Substitutions in a nanobody directed at ribonuclease Z

The target is ribonuclease Z from Gillisia, possibly a single domain of it: MKITRKEEFIVLKDNKNNLVDFAERITENYSDYRNDNVIVDLLNYENFDIKDALLFLEISNIHRAEKKSFVIVNSNISIDVIPDELIVVPSLLEAGDIIKMEDLERELGF

The starting binder is a 122-residue nanobody: DVQLVESGGGSVQAGGSLRLSCAASGRTFDIELMAWFRQAPGKEREFVVAILTRSGRTSYADSVKGRFTISVDNAKDTVYLQMNSLKPEDTAVYYCAANLRDSPSSIENFYWGLGTQVTVSS

The predicted pose of the binder on its target:
Amino acid sequence: MKITRKEEFIVLKDNKNNLVDFAERITENYSDYRNDNVIVDLLNYENFDIKDALLFLEISNIHRAEKKSFVIVNSNISIDVIPDELIVVPSLLEAGDIIKMEDLERELGF
Amino acid sequence: DVQLVESGGGSVQAGGSLRLSCAASGRTFDIELMAWFRQAPGKEREFVVAILTRSGRTSYADSVKGRFTISVDNAKDTVYLQMNSLKPEDTAVYYCAANLRDSPSSIENFYWGLGTQVTVSS
Repeated sequence: MKITRKEEFIVLKDNKNNLVDFAERITENYSDYRNDNVIVDLLNYENFDIKDALLFLEISNIHRAEKKSFVIVNSNISIDVIPDELIVVPSLLEAGDIIKMEDLERELGF
Repeated sequence: DVQLVESGGGSVQAGGSLRLSCAASGRTFDIELMAWFRQAPGKEREFVVAILTRSGRTSYADSVKGRFTISVDNAKDTVYLQMNSLKPEDTAVYYCAANLRDSPSSIENFYWGLGTQVTVSS
């Protein structure tokens, strides 16, 4: 998997075209990202559906419970079918915007 | 640098309405988030509302939900706060704030206006 570090978040991207393995690698290496806001870039997956999104639900819940952002980026899934606790947005720009708002909310005690 | 100028403050009776404006100038293209805070005498500054200027996503403090509405006019680099059903506890100086794309999302990195007084009498 490819890791890009930015000031406010990290971006994780699959480079092996194996979504189940990618989700497993994120969970297995969680201690490396525990203190970072995380974007999972899945724009390379054109057939992304609810079953694929659910692969990330548990690790997303764990990370958000630690007061960090976990945002999935994919442009091909309808937001209406996604569980409310997952955040999926269609672009990296929107993911950065979500994280900016969530960091502010956490600073304010929300 | 960003400059923020608030306007539209004043005195109203409880149950009344006011509309605040905040006009931005300077590096306005770089603004990603605009917000309103307020400070009553003897109290700490408190968050009221924020808006992401591109997406329009908002976050409201619970004390103002359903009564206050934020909007942005990107053509004018101006944010508005429509305040309805005003209460005496809404009396405060209201500050406009902005955070830039290239700055960490922390209050210490915000640009601030000088504030506008809102007074709500019983």

The site is a helical stretch of the target from Leu93 to Leu108, together with loop residues Glu7, Glu8 and Phe110. It mixes greasy side chains (Ile98, Met101, Leu104, Leu108) with acidic ones (Asp97, Asp103, Glu105, Glu107) and the positive Lys100. The nanobody meets it with its three binding loops, CDR1, CDR2 and CDR3, and with framework residues Phe37 and Phe47. Positions are numbered sequentially along each chain, not by an antibody scheme.

All structures and outcomes here come from prediction, and no affinity has been measured. Each variant is built on the best design so far, called the template, and compared with it. Substitutions are always in the binder.

The first variant carries Glu32→Asp in CDR1, and the modelled interaction gets much stronger. Both side chains pack against target Lys100 and form a salt bridge with it, and both lie near the like charge of target Asp97. Around that lysine, a backbone hydrogen bond from binder Arg101 appears, while contacts from binder Leu33, Asn99 and Leu100 disappear. The shorter acid may fit better, but the contacts do not explain so large a gain. This variant becomes the template.

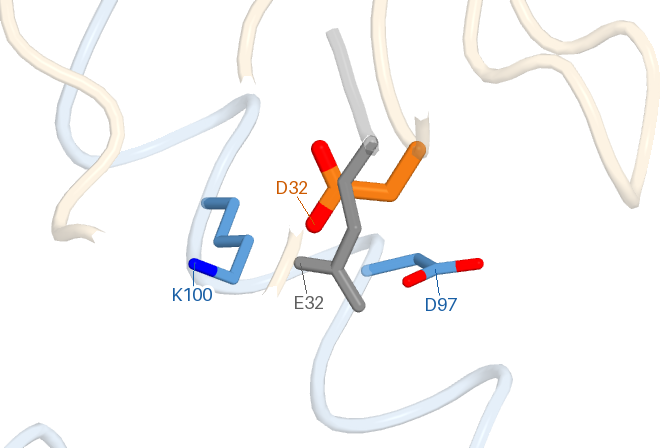
Binder Glu32→Asp beside target Asp97 and Lys100, with the old side chain in gray, the new one in orange and target residues in blue. The close-ups each come from a single predicted structure, whose polar contacts are dashed; the text follows the consensus of the predictions, so the two can differ.

Ser105→Asn in CDR3 scores far below the template. Serine hydrogen-bonds to the backbone of target Lys100, whereas asparagine only rests against that residue. The backbone hydrogen bonds from binder Arg101 and Ser103 to the lysine also go, which suggests that the larger amide unsettles this stretch of the loop. Ser105 stays.

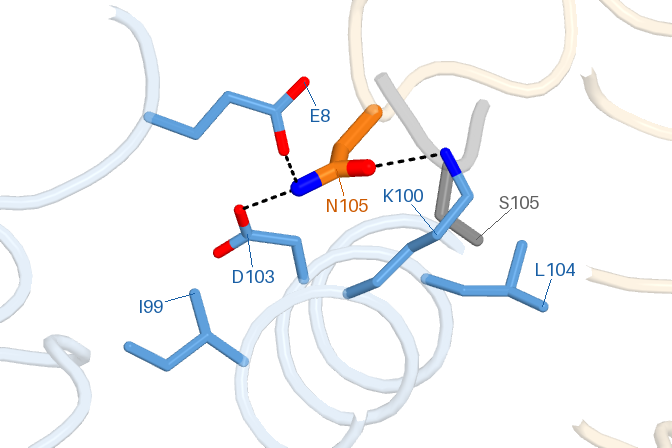
Binder Ser105→Asn with target Glu8, Lys100, Asp103 and Leu104.

Arg57→Pro in CDR2 is expected to reduce affinity. The long arginine lies against target Ile98, but proline only grazes target Met101. Binder Arg54 also loses its contact with target Leu93 and its salt bridge to target Asp97, although binder Ser55 gains a hydrogen bond to that aspartate. Proline probably lacks the reach needed here and may bend the loop, and the template is kept.

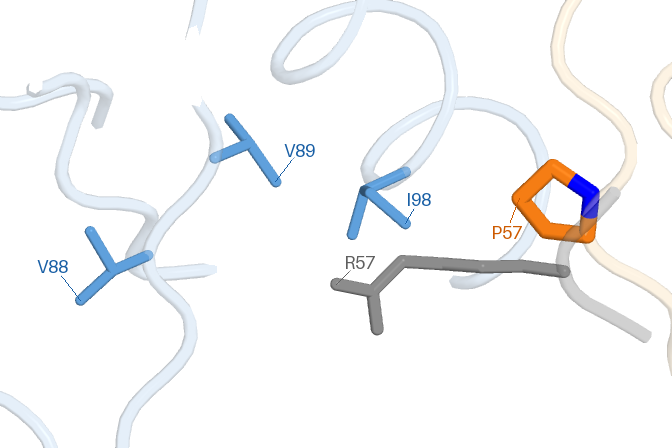
Binder Arg57→Pro with target Val88, Val89 and Ile98.

With Leu52→Met, Ser59→Arg, Ser103→Thr and Ser105→Pro together, the modelled interaction gets stronger. Met52 keeps leucine's contacts with target Asp97 and Met101 and trades target Ile98 for Lys100. Arg59 turns serine's hydrogen bond with target Glu105 into a salt bridge and also reaches target Phe110. Thr103 keeps the backbone hydrogen bond to target Lys100. Pro105 gives up serine's hydrogen bond but spreads its packing from target Lys100 to Asp103 and Leu104. The credit cannot be divided among the four, and all enter the template.

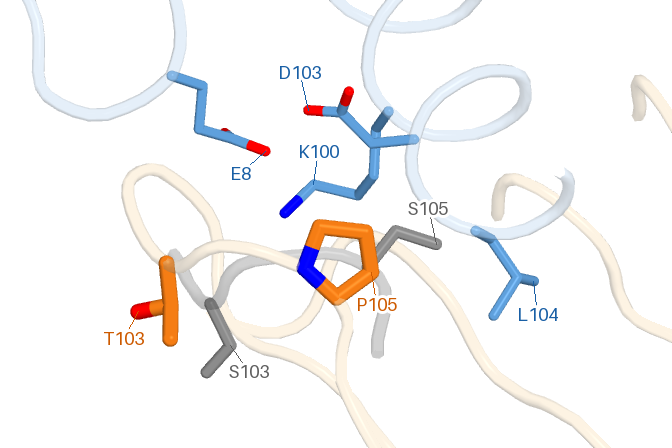
Binder Ser105→Pro and Ser103→Thr with target Glu8, Lys100, Asp103 and Leu104.

Arg59→Glu weakens the modelled interaction. Glutamate still packs on target Met101 and Phe110, but the salt bridge with target Glu105 is gone, as expected when an acid replaces a base opposite another acid. Because this substitution is made alone, it supports the inference that the charge pairing is useful. Arg59 is retained.

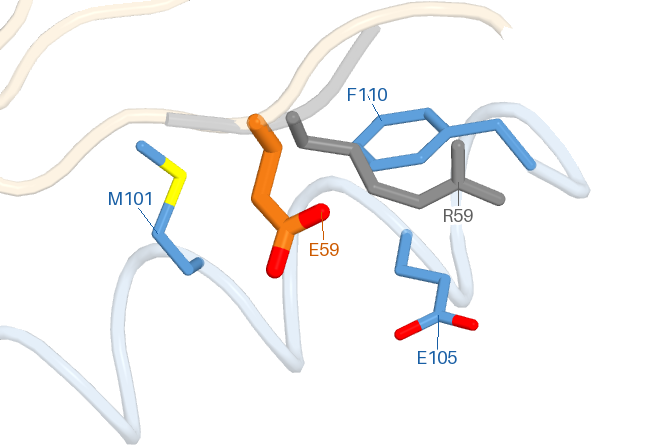
Binder Arg59→Glu with target Met101, Glu105 and Phe110.

A variant combining Asn99→Tyr and Pro105→Glu scores far below the template. It cannot be placed on the target with confidence, so its contacts are unknown. In the template, Asn99 hydrogen-bonds to target Lys100, and Pro105 sits against target Lys100, Asp103 and Leu104. A bulky ring at the first position or an acid near target Asp103 could each be disruptive. Neither is adopted.

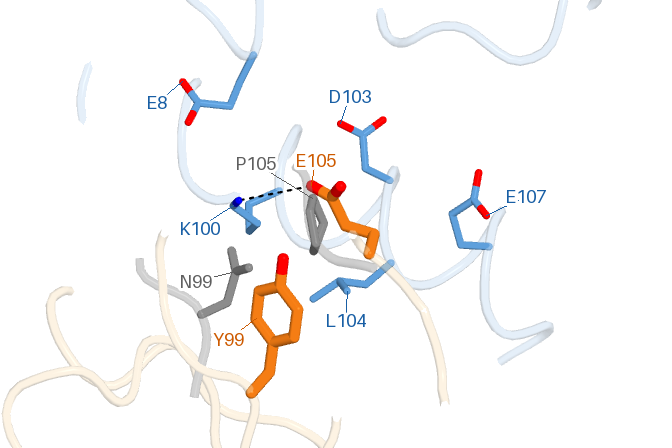
Binder Pro105→Glu and Asn99→Tyr with target Glu8, Lys100, Asp103, Leu104 and Glu107.

Leu33→Thr, Thr58→Leu, Arg101→Gly and Ser106→Ile are together expected to reduce affinity sharply. Leu33 packs on target Lys100, while the smaller threonine makes no lasting contact. Positions 58 and 101 remain marginal, and Ile106 lies against target Glu107 as serine does. Binder Asp32 also stops packing on the lysine, and binder Asn99 loses its hydrogen bond to it. A looser hold on target Lys100 is a plausible cause, though no single substitution can be blamed. The template is unchanged.

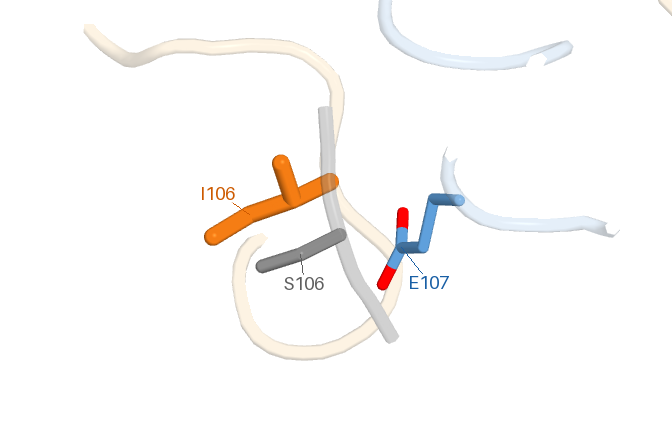
Binder Ser106→Ile beside target Glu107.

Next come Asp32→Gly, Ala50→Thr, Arg59→Lys and Pro105→Leu, and the modelled interaction gets much weaker. Glycine removes the salt bridge to target Lys100, and binder Leu33, Asn99 and Leu100 lose their contacts with it too. Thr50 only brushes target Met101, against which alanine packs. Lys59 keeps the bridge to target Glu105 but misses target Phe110, and Leu105 misses target Asp103. With losses so widespread, the missing acid is only one likely contributor. All four are discarded.

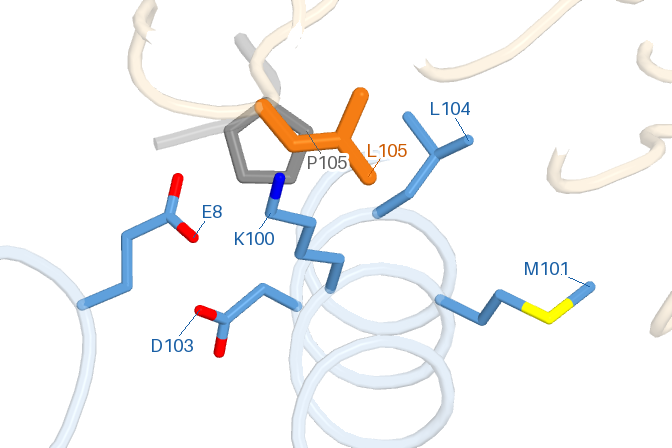
Binder Pro105→Leu with target Glu8, Lys100, Met101, Asp103 and Leu104.

The combination of Leu33→Val, Arg54→Leu, Ser55→Gly and Arg101→Lys scores below the template. Val33 still packs on target Lys100, and Gly55 bonds to target Asp97 through its backbone, replacing serine's hydrogen bond. Leu54, however, loses arginine's contact with target Leu93. Lys101 gains a backbone hydrogen bond to target Lys100 while binder Asn99 and Leu100 lose their bonds to it. The losses seem to outweigh the gain, and the template stands.

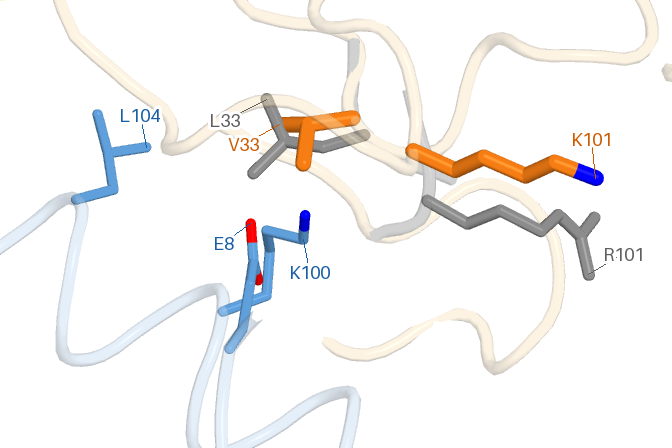
Binder Leu33→Val and Arg101→Lys with target Glu8, Lys100 and Leu104.

Arg54→Asp, Arg59→Lys, Asp102→Tyr and Thr103→Ile make the modelled interaction much weaker. Asp54 is left at the fringe of target Leu93, and this time Lys59 forms no salt bridge with target Glu105. Tyr102 removes a like charge beside target Glu8, keeps a backbone bond to it and adds packing on target Phe9, while Ile103 preserves the backbone bond to target Lys100. The CDR2 losses offer the readier explanation, but they are not isolated. None is carried forward.

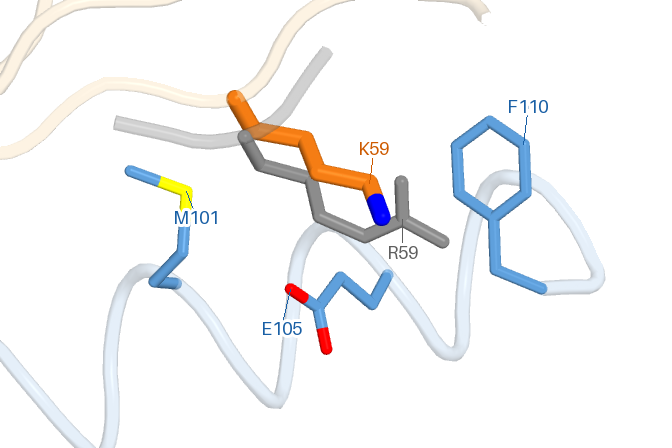
Binder Arg59→Lys with target Met101, Glu105 and Phe110.

On its own, Thr103→Phe is expected to reduce affinity. Threonine's backbone hydrogen bond to target Lys100 is lost, and phenylalanine makes only glancing contact with target Glu8 and Lys100. Binder Asp32 and Leu33 also stop packing on the lysine, although binder Arg101 and Ile107 gain contacts. The ring appears to shift the loops without finding a surface of its own, so Thr103 stays.

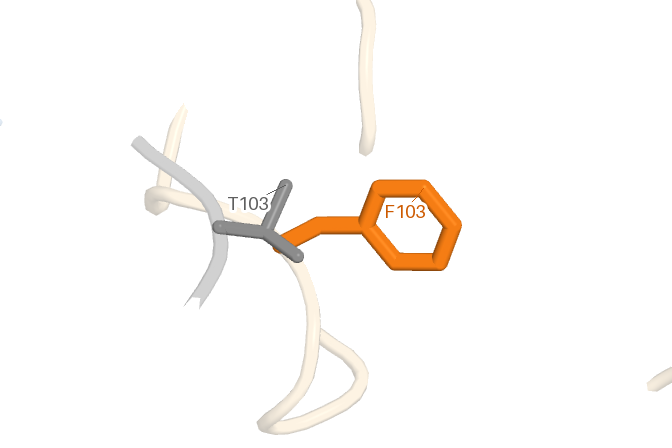
Binder Thr103→Phe, with no target residue close enough to be drawn.

The pair Ser55→Ala and Ile107→Leu scores above the template. Alanine gives up the hydrogen bond to target Asp97. Where Ile107 hardly reaches target Glu107, leucine makes a backbone hydrogen bond to it and packs on target Leu108, and binder Arg57 adds contact with target Met101. Leucine may suit this greasy end of the helix, but isoleucine makes the same contacts in some other designs, so the source of the gain is uncertain. Both substitutions join the template.

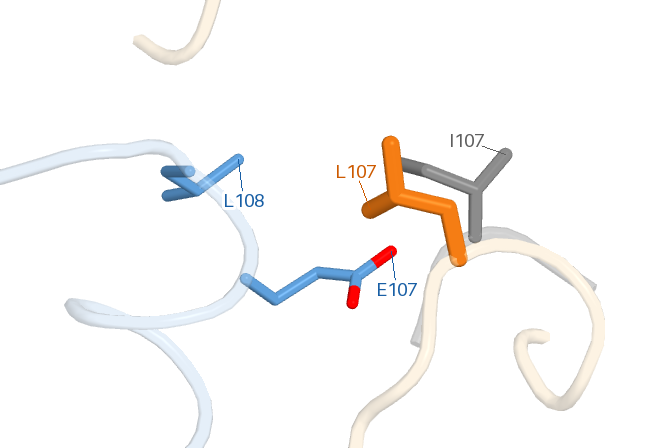
Binder Ile107→Leu with target Glu107 and Leu108.

Ser106→Lys leaves the modelled interaction essentially unchanged. Lysine packs against target Glu107, which serine only skims, but no salt bridge forms. Placing opposite charges near each other does not guarantee a benefit, perhaps because water satisfies them equally well. The template keeps serine.

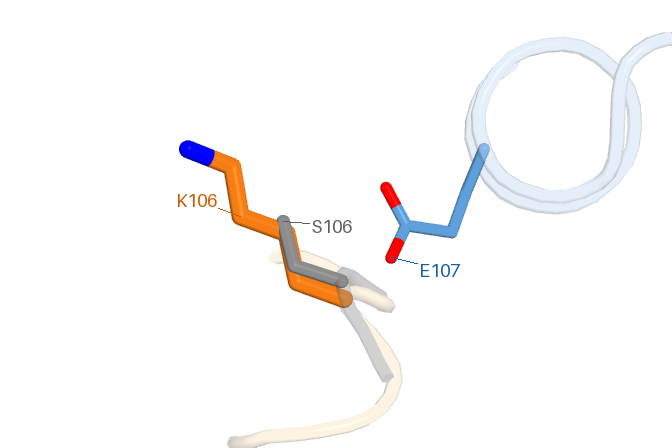
Binder Ser106→Lys beside target Glu107.

Thr103→His scores below the template. The backbone hydrogen bond to target Lys100 survives, but binder Asn99 loses its bond to the lysine, and binder Leu33 moves from target Lys100 to Leu104. As with phenylalanine, a ring at this position seems to disturb neighbouring contacts. Threonine is retained.

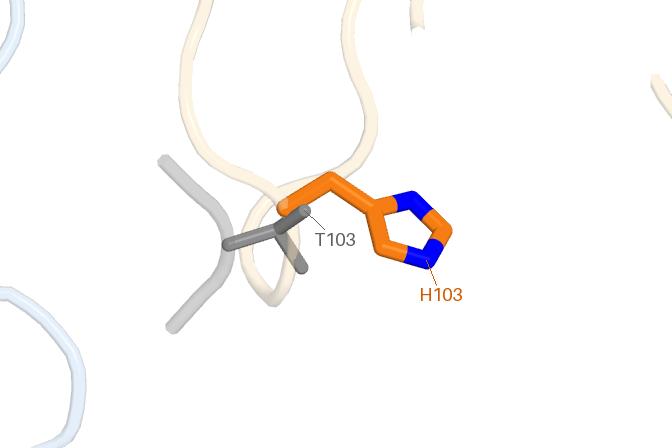
Binder Thr103→His, with no target residue near enough to appear.

With Arg57→His, Arg101→Met, Pro104→Gly and Pro105→Asp, the modelled interaction gets weaker. His57 loses arginine's packing on target Ile98 and Met101, and position 101 remains marginal. Gly104 adds a backbone hydrogen bond to target Glu8. Asp105 forms a salt bridge with target Lys100, but it sits near the acidic target Glu8 and Asp103 and loses proline's contact with target Leu104. Repulsion and lost packing may outweigh the new bonds, and the set is dropped.

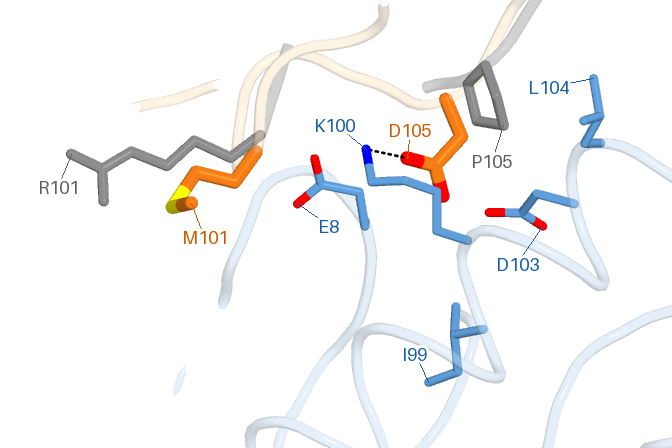
Binder Pro105→Asp and Arg101→Met with target Glu8, Lys100, Asp103 and Leu104.

Ile51→Leu, Ala55→Pro, Arg101→Trp and Pro105→Phe are expected to reduce affinity greatly. No reliable bound arrangement emerges, so there are no new contacts to compare. Of the four original residues, only Pro105 packs firmly on the target. A large ring there could crowd the target helix, but the other substitutions could also distort the loops. The template remains as it is.

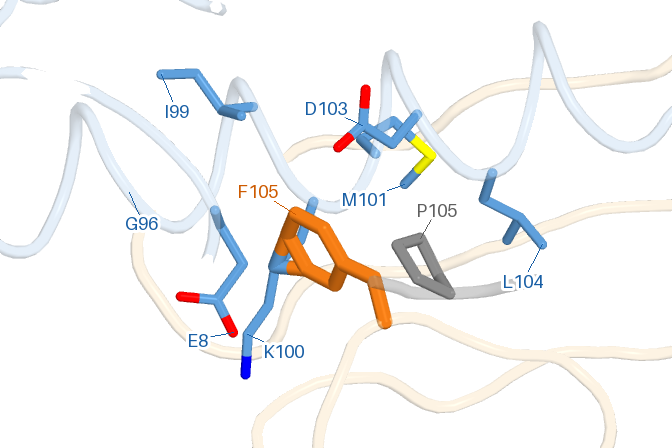
Binder Pro105→Phe with target Glu8, Lys100, Met101, Asp103 and Leu104.

Arg57→Met scores about level with the template. Methionine preserves the packing on target Ile98 and Met101 and also touches target Asp97. This suggests that position 57 contributes through a long, flexible side chain more than through positive charge. With no clear gain, arginine stays.

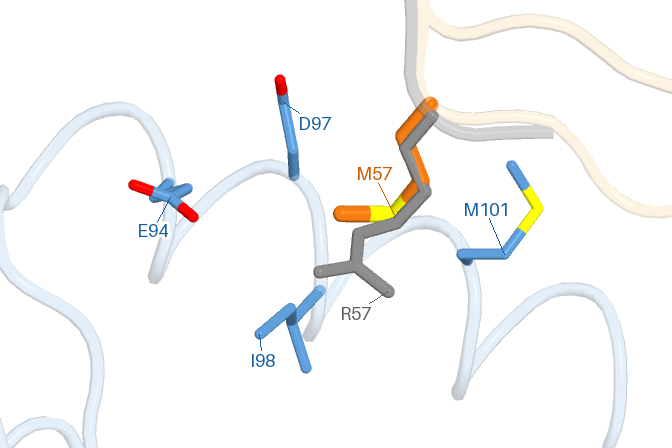
Binder Arg57→Met with target Glu94, Asp97, Ile98 and Met101.

A variant with Ala55→Thr, Arg57→Tyr, Asp102→Gly and Ser106→Arg is expected to reduce affinity. Thr55 adds packing on target Leu93 and a hydrogen bond to target Asp97, Tyr57 keeps the contacts with target Ile98 and Met101, and Arg106 lies against target Glu107. Gly102 sheds the like charge near target Glu8 but also loses the backbone bond to it. Added flexibility in CDR3 may be costly, though the contacts do not settle the cause. These substitutions are not kept.

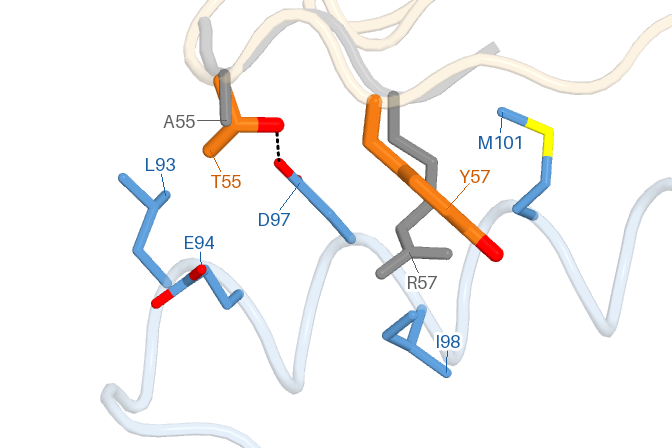
Binder Arg57→Tyr and Ala55→Thr with target Leu93, Asp97, Ile98 and Met101.

The best design overall carries Glu32→Asp, Leu52→Met, Ser55→Ala, Ser59→Arg, Ser103→Thr, Ser105→Pro and Ile107→Leu. It scores far above the starting nanobody, and its interface is predicted with confidence.

Its sequence is: DVQLVESGGGSVQAGGSLRLSCAASGRTFDIDLMAWFRQAPGKEREFVVAIMTRAGRTRYADSVKGRFTISVDNAKDTVYLQMNSLKPEDTAVYYCAANLRDTPPSLENFYWGLGTQVTVSS

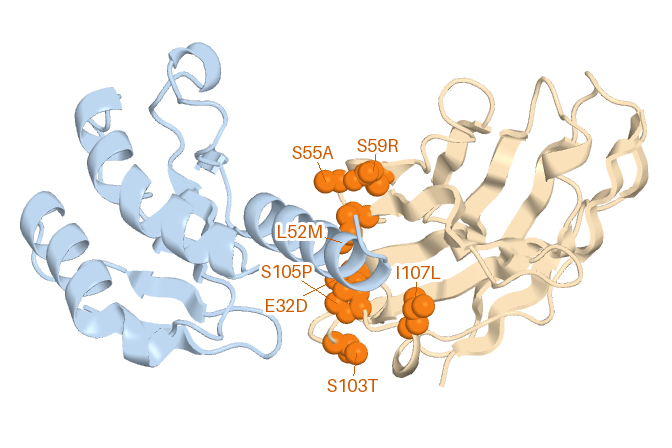
The whole final complex, with the target in pale blue, the binder in pale orange and the side chains that differ from the start as orange spheres.

The predictions favor a binder that surrounds target Lys100. Binder position 32 does best with the short acid aspartate, supported by packing from Leu33, a hydrogen bond from Asn99 and backbone bonds from Leu100 and Thr103. Position 103 prefers a small side chain to a ring. Position 105 suits a compact residue, serine or proline: asparagine alone is strongly disfavored, and glutamate, aspartate, leucine and phenylalanine appear only in combinations that score lower.

Along the rest of the helix, the models favor nonpolar packing and one well-placed positive charge. Binder Ala50 and Met52 cover target Met101, Arg54 reaches target Leu93, and a long arginine or methionine at position 57 lies over target Ile98. Binder Arg59 pairs with target Glu105. Binder Phe37, Phe47 and Leu107 gather around target Leu108, and the binder's own Phe110 covers target Leu104, though the phenylalanines are never varied. Lysine at binder position 106 brings no predicted benefit. The substitutions to avoid, on these predictions, are proline at 57, an acid at 59, rings at 103 and combinations that strip contacts from target Lys100.